# A nanobody against glutamyl-tRNA amidotransferase

How does a binder cover oily side chains while satisfying the acidic groups and backbone beside them? That is the problem posed by this site on a Lachnospiraceae glutamyl-tRNA amidotransferase, shown here as what may be a single domain. Every structure and binding outcome below comes from computation rather than experiment.

Target: MIIVDVNVFILDKFYDFELNEDAKVKEVIEEIVHMVEQKEKTAFTGDIKDMILVDNFRKDILNPDYTLAQQGIDSGWNLSLV

Starting nanobody: EVQLVESGGGLVQPGGSLRLSCAASGRTDLIYLVGWFRQAPGKGRELVASIYMESGSTYYPDSVEGRFTISRDNAKRMVYLQMNSLRAEDTAVYYCAAVLVTPAGKASEYWGQGTQVTVSS

Computed backbone of the complex, before any changes:
């Protein structure tokens, strides 16, 4: 588990999430959406298949088929869900 | 790179309507997502509508659902925000923002300068 700061673009809000760095990014996106929906008490009505996770430092789109750890993401990193 | 220019803001009475426009120029072929955001004095910026340019999927927060509609005209490289049943709490500077995605797997955000919407009796 790592703790990262995620800017959820469509909410213009930052969240600190504890994420499994060994999960694939596509699964991480689903988990972030679920946690945001619970925190905000609202349905996230966008198509999750359109969403991407961005490493804000490198400006790299994270590959959905690889893990956070494989792509060098660790605690204290800043990401954007777009 | 893109440039975004908002227009259509102004003064309107409660219950009125406005249509905002976001004109995009530059590498508009790379635009992945467009959002309309607003910021009232002393408050944080909040999204009011978004659209994924390829799929056409849209999102609205509860505060504007049913009153605001985002739409696009890909041929003209325009994104619109139709605002109906306006209320005093809708008073804000409205910004369009775009996320671009390159073939090299890079993402960048671009923001317009904003347009003022004032809802006052």
């Amino acid at each position: 588990m790592i703790i990262v700061d995620v800017n959820v673009f469509i909410l213009d809000k930052f969240y600190d999430f504890e994420l499994n760095e060994d999960a694939k990014v596509k699964e991480v996106i689903e988990e972030i959406v679920h946690m945001v929906e619970q925190k905000e008490k609202t349905a996230f009505t966008g198509d999750i298949k359109d969403m991407i996770l961005v490493d804000n430092f490198r400006k790299d789109i994270l590959n959905p088929d690889y893990t956070l750890a494989q792509q060098g993401i660790d605690s204290g990193w800043n990401l954007s869900l777009v | 790179e893109v440039q975004l220019v908002e227009s259509g803001g102004g003064l309107v009475q409660p219950g009125g309507s406005l249509r905002l426009s976001c004109a995009a120029s530059g590498r508009t072929d790379l635009i992945y997502l467009v959002g309309w955001f607003r910021q009232a004095p002393g408050k944080g910026r909040e999204l009011v509508a978004s659209i994924y340019m390829e799929s056409g999927s849209t999102y609205y927060p509860d505060s504007v659902e049913g009153r605001f509609t985002i739409s696009r005209d890909n041929a003209k490289r325009m994104v619109y925000l139709q605002m109906n049943s306006l209320r005093a709490e809708d008073t804000a500077v409205y910004y369009c923002a775009a996320v671009l995605v390159t073939p090299a797997g890079k993402a960048s955000e671009y923001w317009g300068q904003g347009t003022q919407v004032t809802v006052s009796s």

Numbering runs sequentially along each chain, not by an antibody scheme. Residues belong to the binder unless marked as the target's. Each mutant is built on and compared with the reference, the best design so far.

At the start, the framework and the binding loops CDR1 and CDR3 surround target F9. CDR2 meets target D50, and CDR3 also runs along target K59 to I61.

## CDR3 and CDR1

Q: Should I expect V99Y+G105D to boost binding?

A: No, expect a decline. In CDR3, Y99 keeps the valine's contacts with target F9 and V82 and adds target V54. However, D105 loses the glycine's backbone hydrogen bond to target I61, and A107 leaves that residue too. Either swap may unsettle the loop. The reference stays.

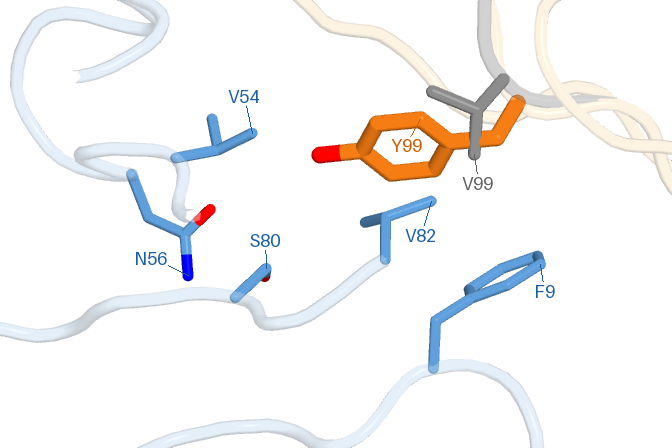
V99Y near target F9, V54 and V82, with the old side chain gray, the new one orange and target residues blue. These views use one predicted model apiece and draw its polar contacts as dashes; the text follows the consensus of the predictions, so the two can differ.

Q: How does Y32H+L100E affect recognition of the target?

A: Predicted recognition improves. In CDR1, histidine keeps the tyrosine's packing on target I52 and hydrogen bond to the target D50 backbone. It also packs against target V82 and bonds to its backbone, while A97 gains target F9. Position 100 in CDR3 has no lasting contact either way, so the compact polar ring is the likelier cause, though it is not tested alone. Both swaps enter the reference.

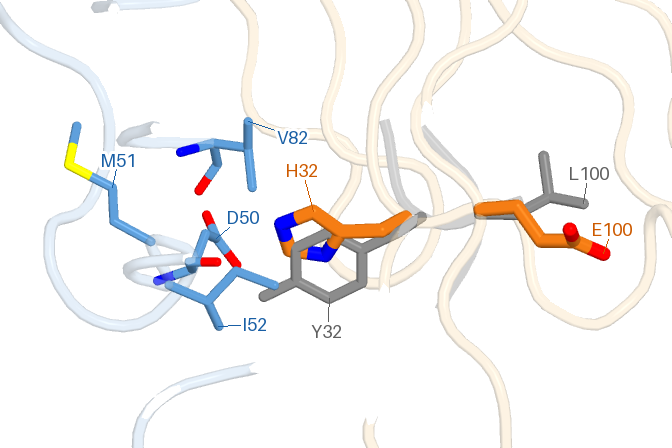
Y32H+L100E, with target D50, I52 and V82.

Q: Suppose A104G were introduced. What would happen to binding?

A: Probably little change at all. Neither residue at this CDR3 position makes steady contact with the target, so the methyl group appears dispensable. The swap is not kept.

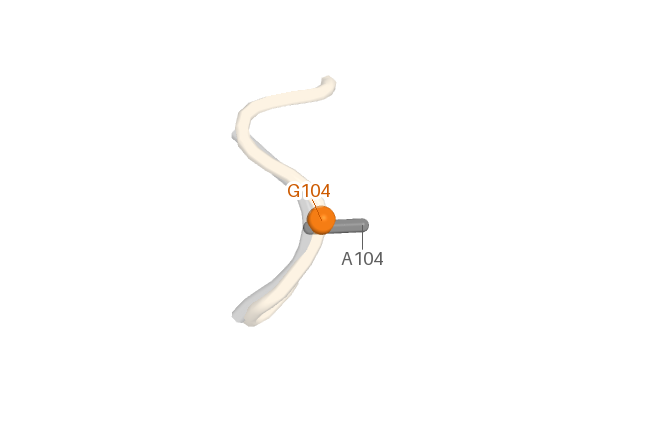
A104G, with no target residue near enough to draw.

## CDR2 and the neighbouring loops

Q: What is L33K+Y52H+S55R+S57T likely to do to binding?

A: Likely diminish it greatly. In CDR2, R55 turns a hydrogen bond to target D50 into a salt bridge, but T57 loses its bond to that residue and H52 no longer reaches target V82. In CDR1, K33 still lies against target F9 and V82, bringing charge to an oily patch. The salt bridge apparently cannot offset the rest, and the reference stands.

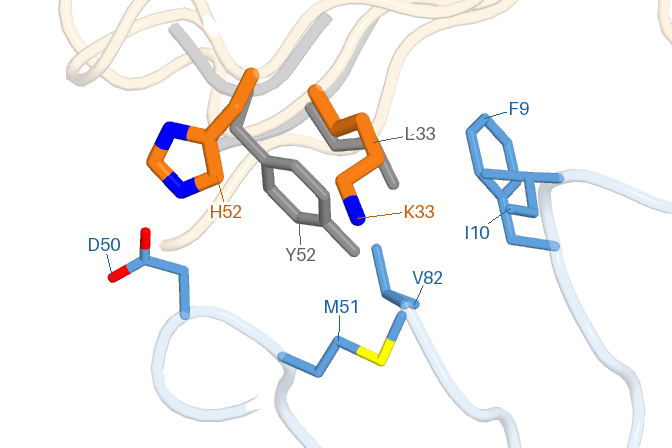
L33K and Y52H, with target F9, D50 and V82.

Q: Should I expect S50T+Y52L+K106F+E109S to boost binding?

A: No, expect a steep decline. The nanobody adopts a different pose. In CDR2, position 52 moves from target D50 and V82 to target D60 and I61, while T50 meets target V82. In CDR3, F106 gives up the lysine's salt bridge to target D60, and S109 trades packing on target F9 for a hydrogen bond to target N7. With so much rearranged, no single swap can be blamed. None is kept.

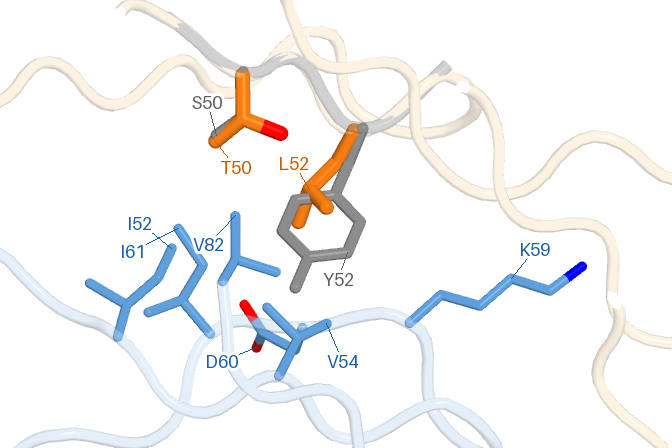
Y52L and S50T, with the old binder overlaid on the new pose, near target D60, I61 and V82.

Q: How does Y52H+S55L+S57P+S108A affect recognition?

A: Predicted recognition suffers badly. No reliable pose emerges, so the new contacts are unknown. S108 in CDR3 only grazed target K59, but the CDR2 swaps remove the hydroxyls bonding to target D50 and shrink the ring beside it, a plausible cause. The reference is unchanged.

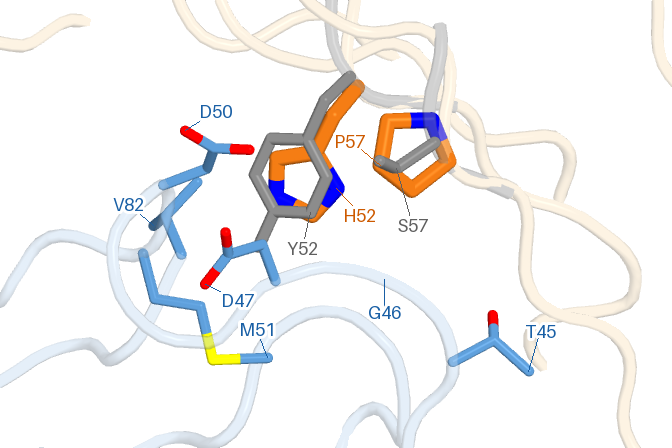
Y52H and S57P, with target D47, D50 and V82.

## The CDR1 and CDR3 rim

Q: Suppose H32Y+K106R were introduced. What would happen to binding?

A: It would probably weaken sharply. Restoring tyrosine in CDR1 forfeits the packing and backbone bond at target V82. In CDR3, arginine merely brushes target R58 to D60, losing the lysine's hydrogen bond and salt bridge, so the same charge need not give the same geometry. Both swaps are dropped.

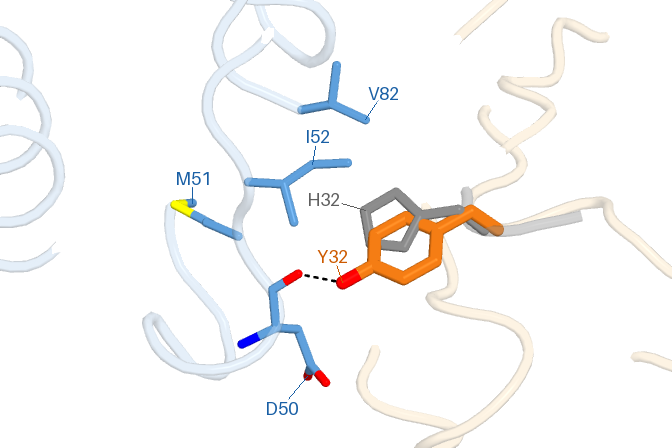
H32Y beside target D50, I52 and V82.

Q: What is V101I likely to do to binding?

A: Likely next to nothing. The longer CDR3 side chain keeps target I61 and also reaches target I52, but the added contact brings no clear predicted gain. The reference keeps valine.

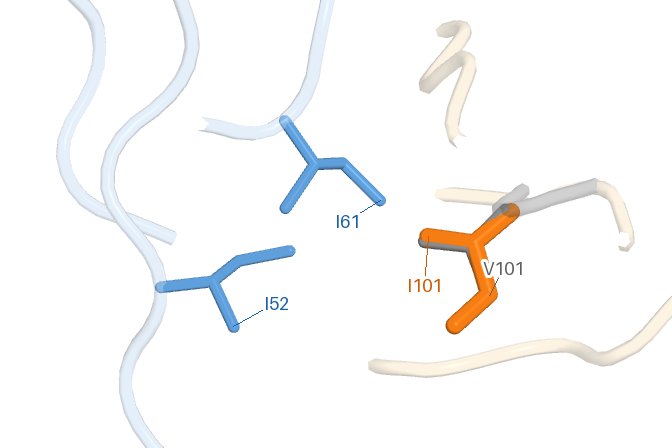
V101I with target I52 and I61.

## The CDR2 strand and adjoining contacts

Q: Should I expect T58A+Y59L+A104G+A107L to boost binding?

A: Yes, a boost is likely. In CDR2, L59 shifts from target I10 to target F44 and G46, and A58 comes near that strand. Framework Y60 now forms a backbone hydrogen bond with target T45, suggesting that smaller side chains let the chains approach. In CDR3, G104 only skims the target, while L107 packs on target V54 and V82. Backbone bonds to target D50, K59 and I61 are lost. The swaps enter the reference together, with their separate shares unknown.

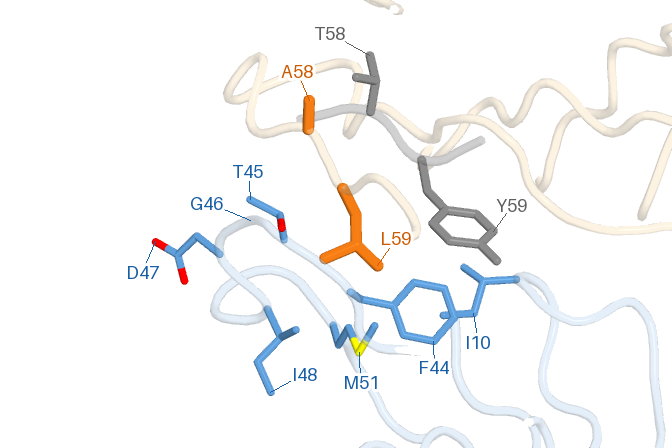
Y59L and T58A along target F44, T45 and G46.

Q: How does Y52R+A97I affect recognition?

A: Predicted recognition suffers greatly. In CDR2, R52 keeps target D50 and M51 but exchanges packing on target V82 for a bond to its backbone. At the base of CDR3, I97 loses the alanine's contact with target F9, as does framework F37. Extra bulk may disturb the fit around that ring. Neither swap is kept.

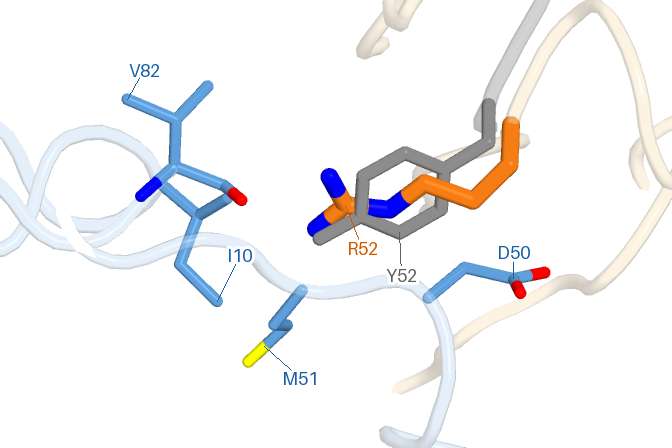
Y52R with target D50, M51 and V82.

Q: Suppose H32Y+L59Y were introduced. What would happen to binding?

A: It would probably weaken a great deal. In CDR1, Y32 retains target I52 and V82 and adds a bond to the target D50 backbone. In CDR2, Y59 keeps target F44 but trades target G46 for I10, and E109 loses a hydrogen bond to target N7. These changes do not readily explain so large a drop. The reference stays.

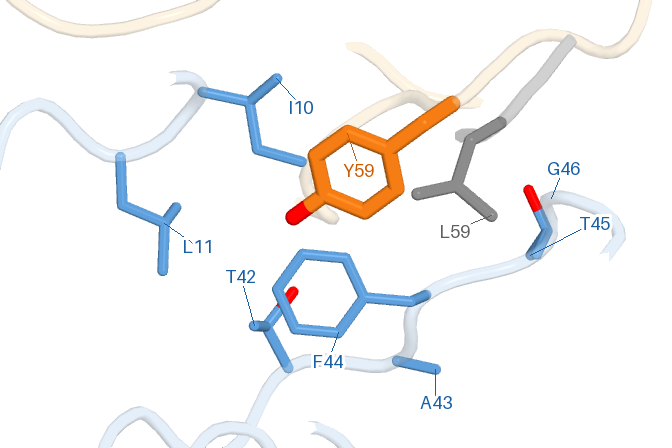
L59Y with target I10, F44 and G46.

## Around target F9 and V82

Q: What is L33V likely to do to binding?

A: Likely enhance it. The shorter CDR1 side chain keeps target F9 and releases target V82. L59 gains target I10, while E109 loses its bond to target N7. This lone swap earns the credit, perhaps because a smaller oily group lets its neighbours settle. It joins the reference.

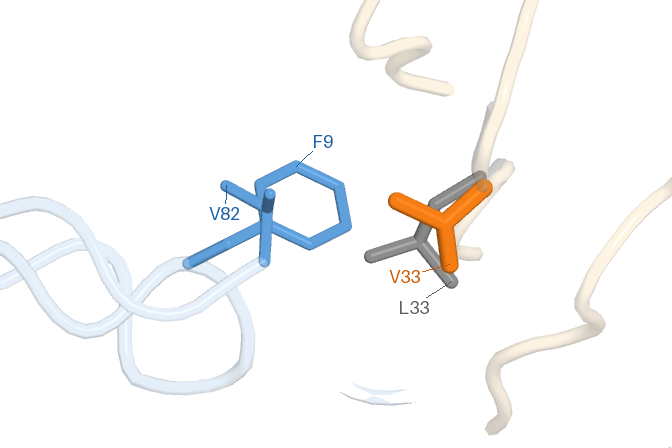
L33V beside target F9 and V82.

Q: Should I expect V99F+L107I to boost binding?

A: No, expect a decline. In CDR3, F99 keeps target F9 but loses target V82, while I107 adds target F9 to the leucine's contacts. V33 and F37 both leave that ring, and framework R45 loses its salt bridge to target D12. Crowding is a reasonable guess. The reference holds.

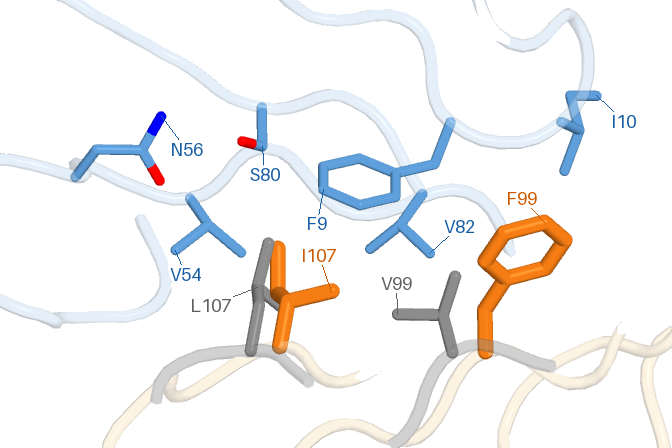
L107I and V99F with target F9, V54 and V82.

Q: How does H32E+G35Y affect recognition?

A: Predicted recognition suffers severely. Both swaps lie in CDR1. E32 loses target I52 and the bond to the target V82 backbone. Y35 packs on target F9 and I10, which glycine hardly reached, and bonds to the target F9 backbone. Yet V33, F37 and A97 all lose that ring, as though the tyrosine displaces it. Both swaps are set aside.

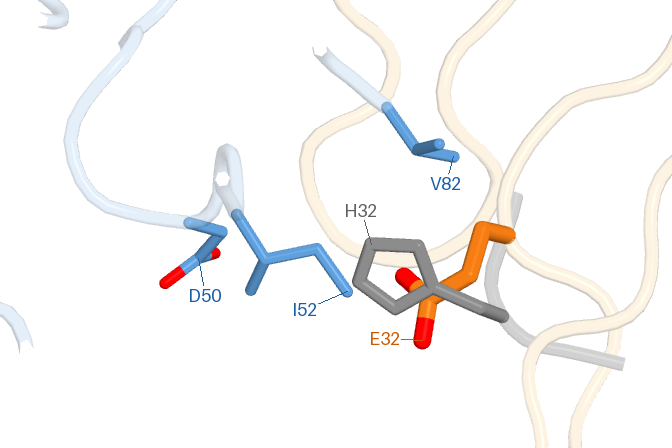
H32E near target D50, I52 and V82.

## The flanks of target D50

Q: Suppose Y52R+L59F were introduced. What would happen to binding?

A: It would probably weaken. In CDR2, F59 keeps the leucine's contacts and adds target I48 and M51. R52 again trades packing on target V82 for a backbone bond. The missing tyrosine ring may outweigh the added contacts, though the swaps are not separated. The reference stays.

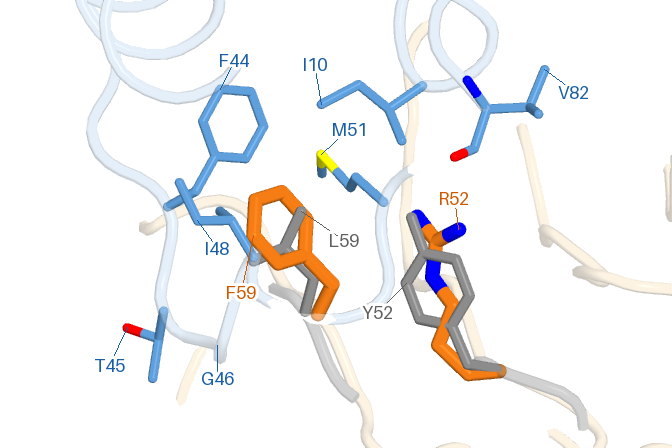
L59F and Y52R with target F44, I48, M51 and V82.

Q: What is S57D+L59G+G104T+L107Y likely to do to binding?

A: Likely diminish it greatly. In CDR2, D57 bonds to the target D47 backbone instead of target D50, and probably repels both acids. G59 gives up the leucine's packing. In CDR3, T104 remains peripheral, while Y107 leaves target V54, packs on target S80 and bonds to target N7. Nothing is carried forward.

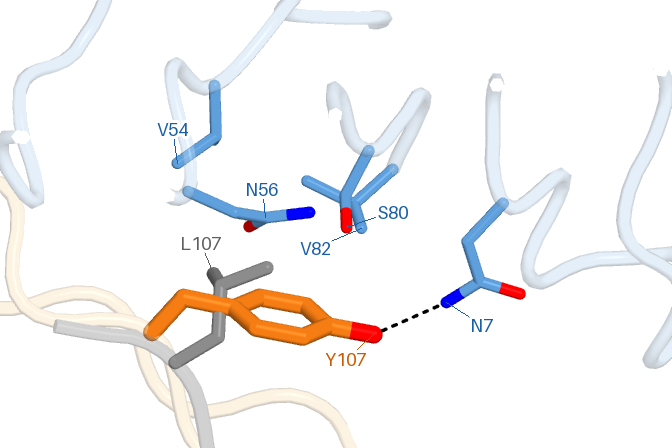
L107Y among target N7, V54, S80 and V82.

Q: Should I expect H32K+A97F to boost binding?

A: No, expect a large decline. In CDR1, K32 keeps target I52 and bonds to the target D50 backbone but abandons target V82. In CDR3, F97 meets target I10 instead of F9, and V33 and F37 lose target F9 too, again suggesting crowding. The reference is retained.

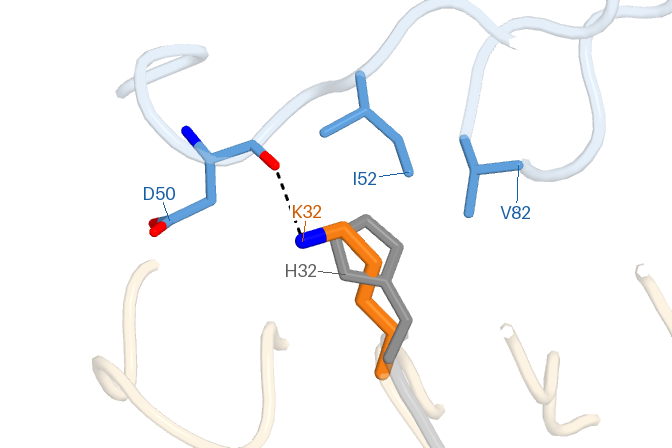
H32K with target D50, I52 and V82.

## The whole interface

The best design carries Y32H+L33V+T58A+Y59L+L100E+A104G+A107L. It is predicted to bind far better than the start, with a confidently modelled interface.

Final nanobody: EVQLVESGGGLVQPGGSLRLSCAASGRTDLIHVVGWFRQAPGKGRELVASIYMESGSALYPDSVEGRFTISRDNAKRMVYLQMNSLRAEDTAVYYCAAVEVTPGGKLSEYWGQGTQVTVSS

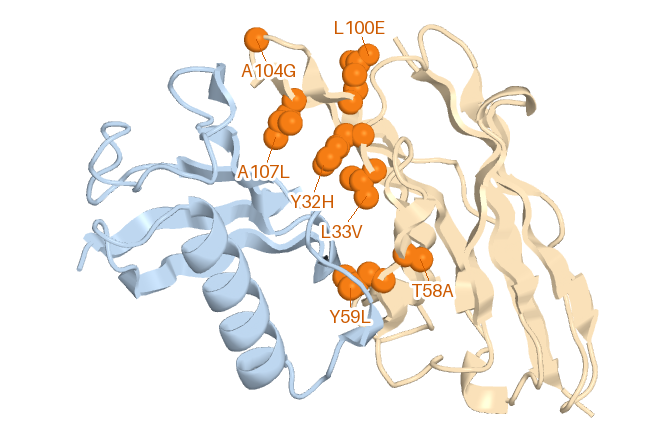
The final complex, with the target pale blue, the binder pale orange and side chains that differ from the start as orange spheres.

The predictions favor a close, mostly oily fit around target F9, using V33, F37, A97 and V99, with glycine left at 35. Target V82 suits the rings of H32 and Y52 and the aliphatic L107, while V101 covers target I52 and I61. L47 and L59 cover target I10 and F44, beside backbone bonds from Y60 and D62. The small hydroxyls of S55 and S57 serve target D50, and R45 pairs with target D12.

They disfavor added bulk at 35, 97 or 99, charge at 33, an acid at 57, and replacing H32 or Y52. Those warnings all come from combined swaps, so each is an inference. Across this site, they favor side chains that preserve their neighbours' packing over ones that simply touch more of the target.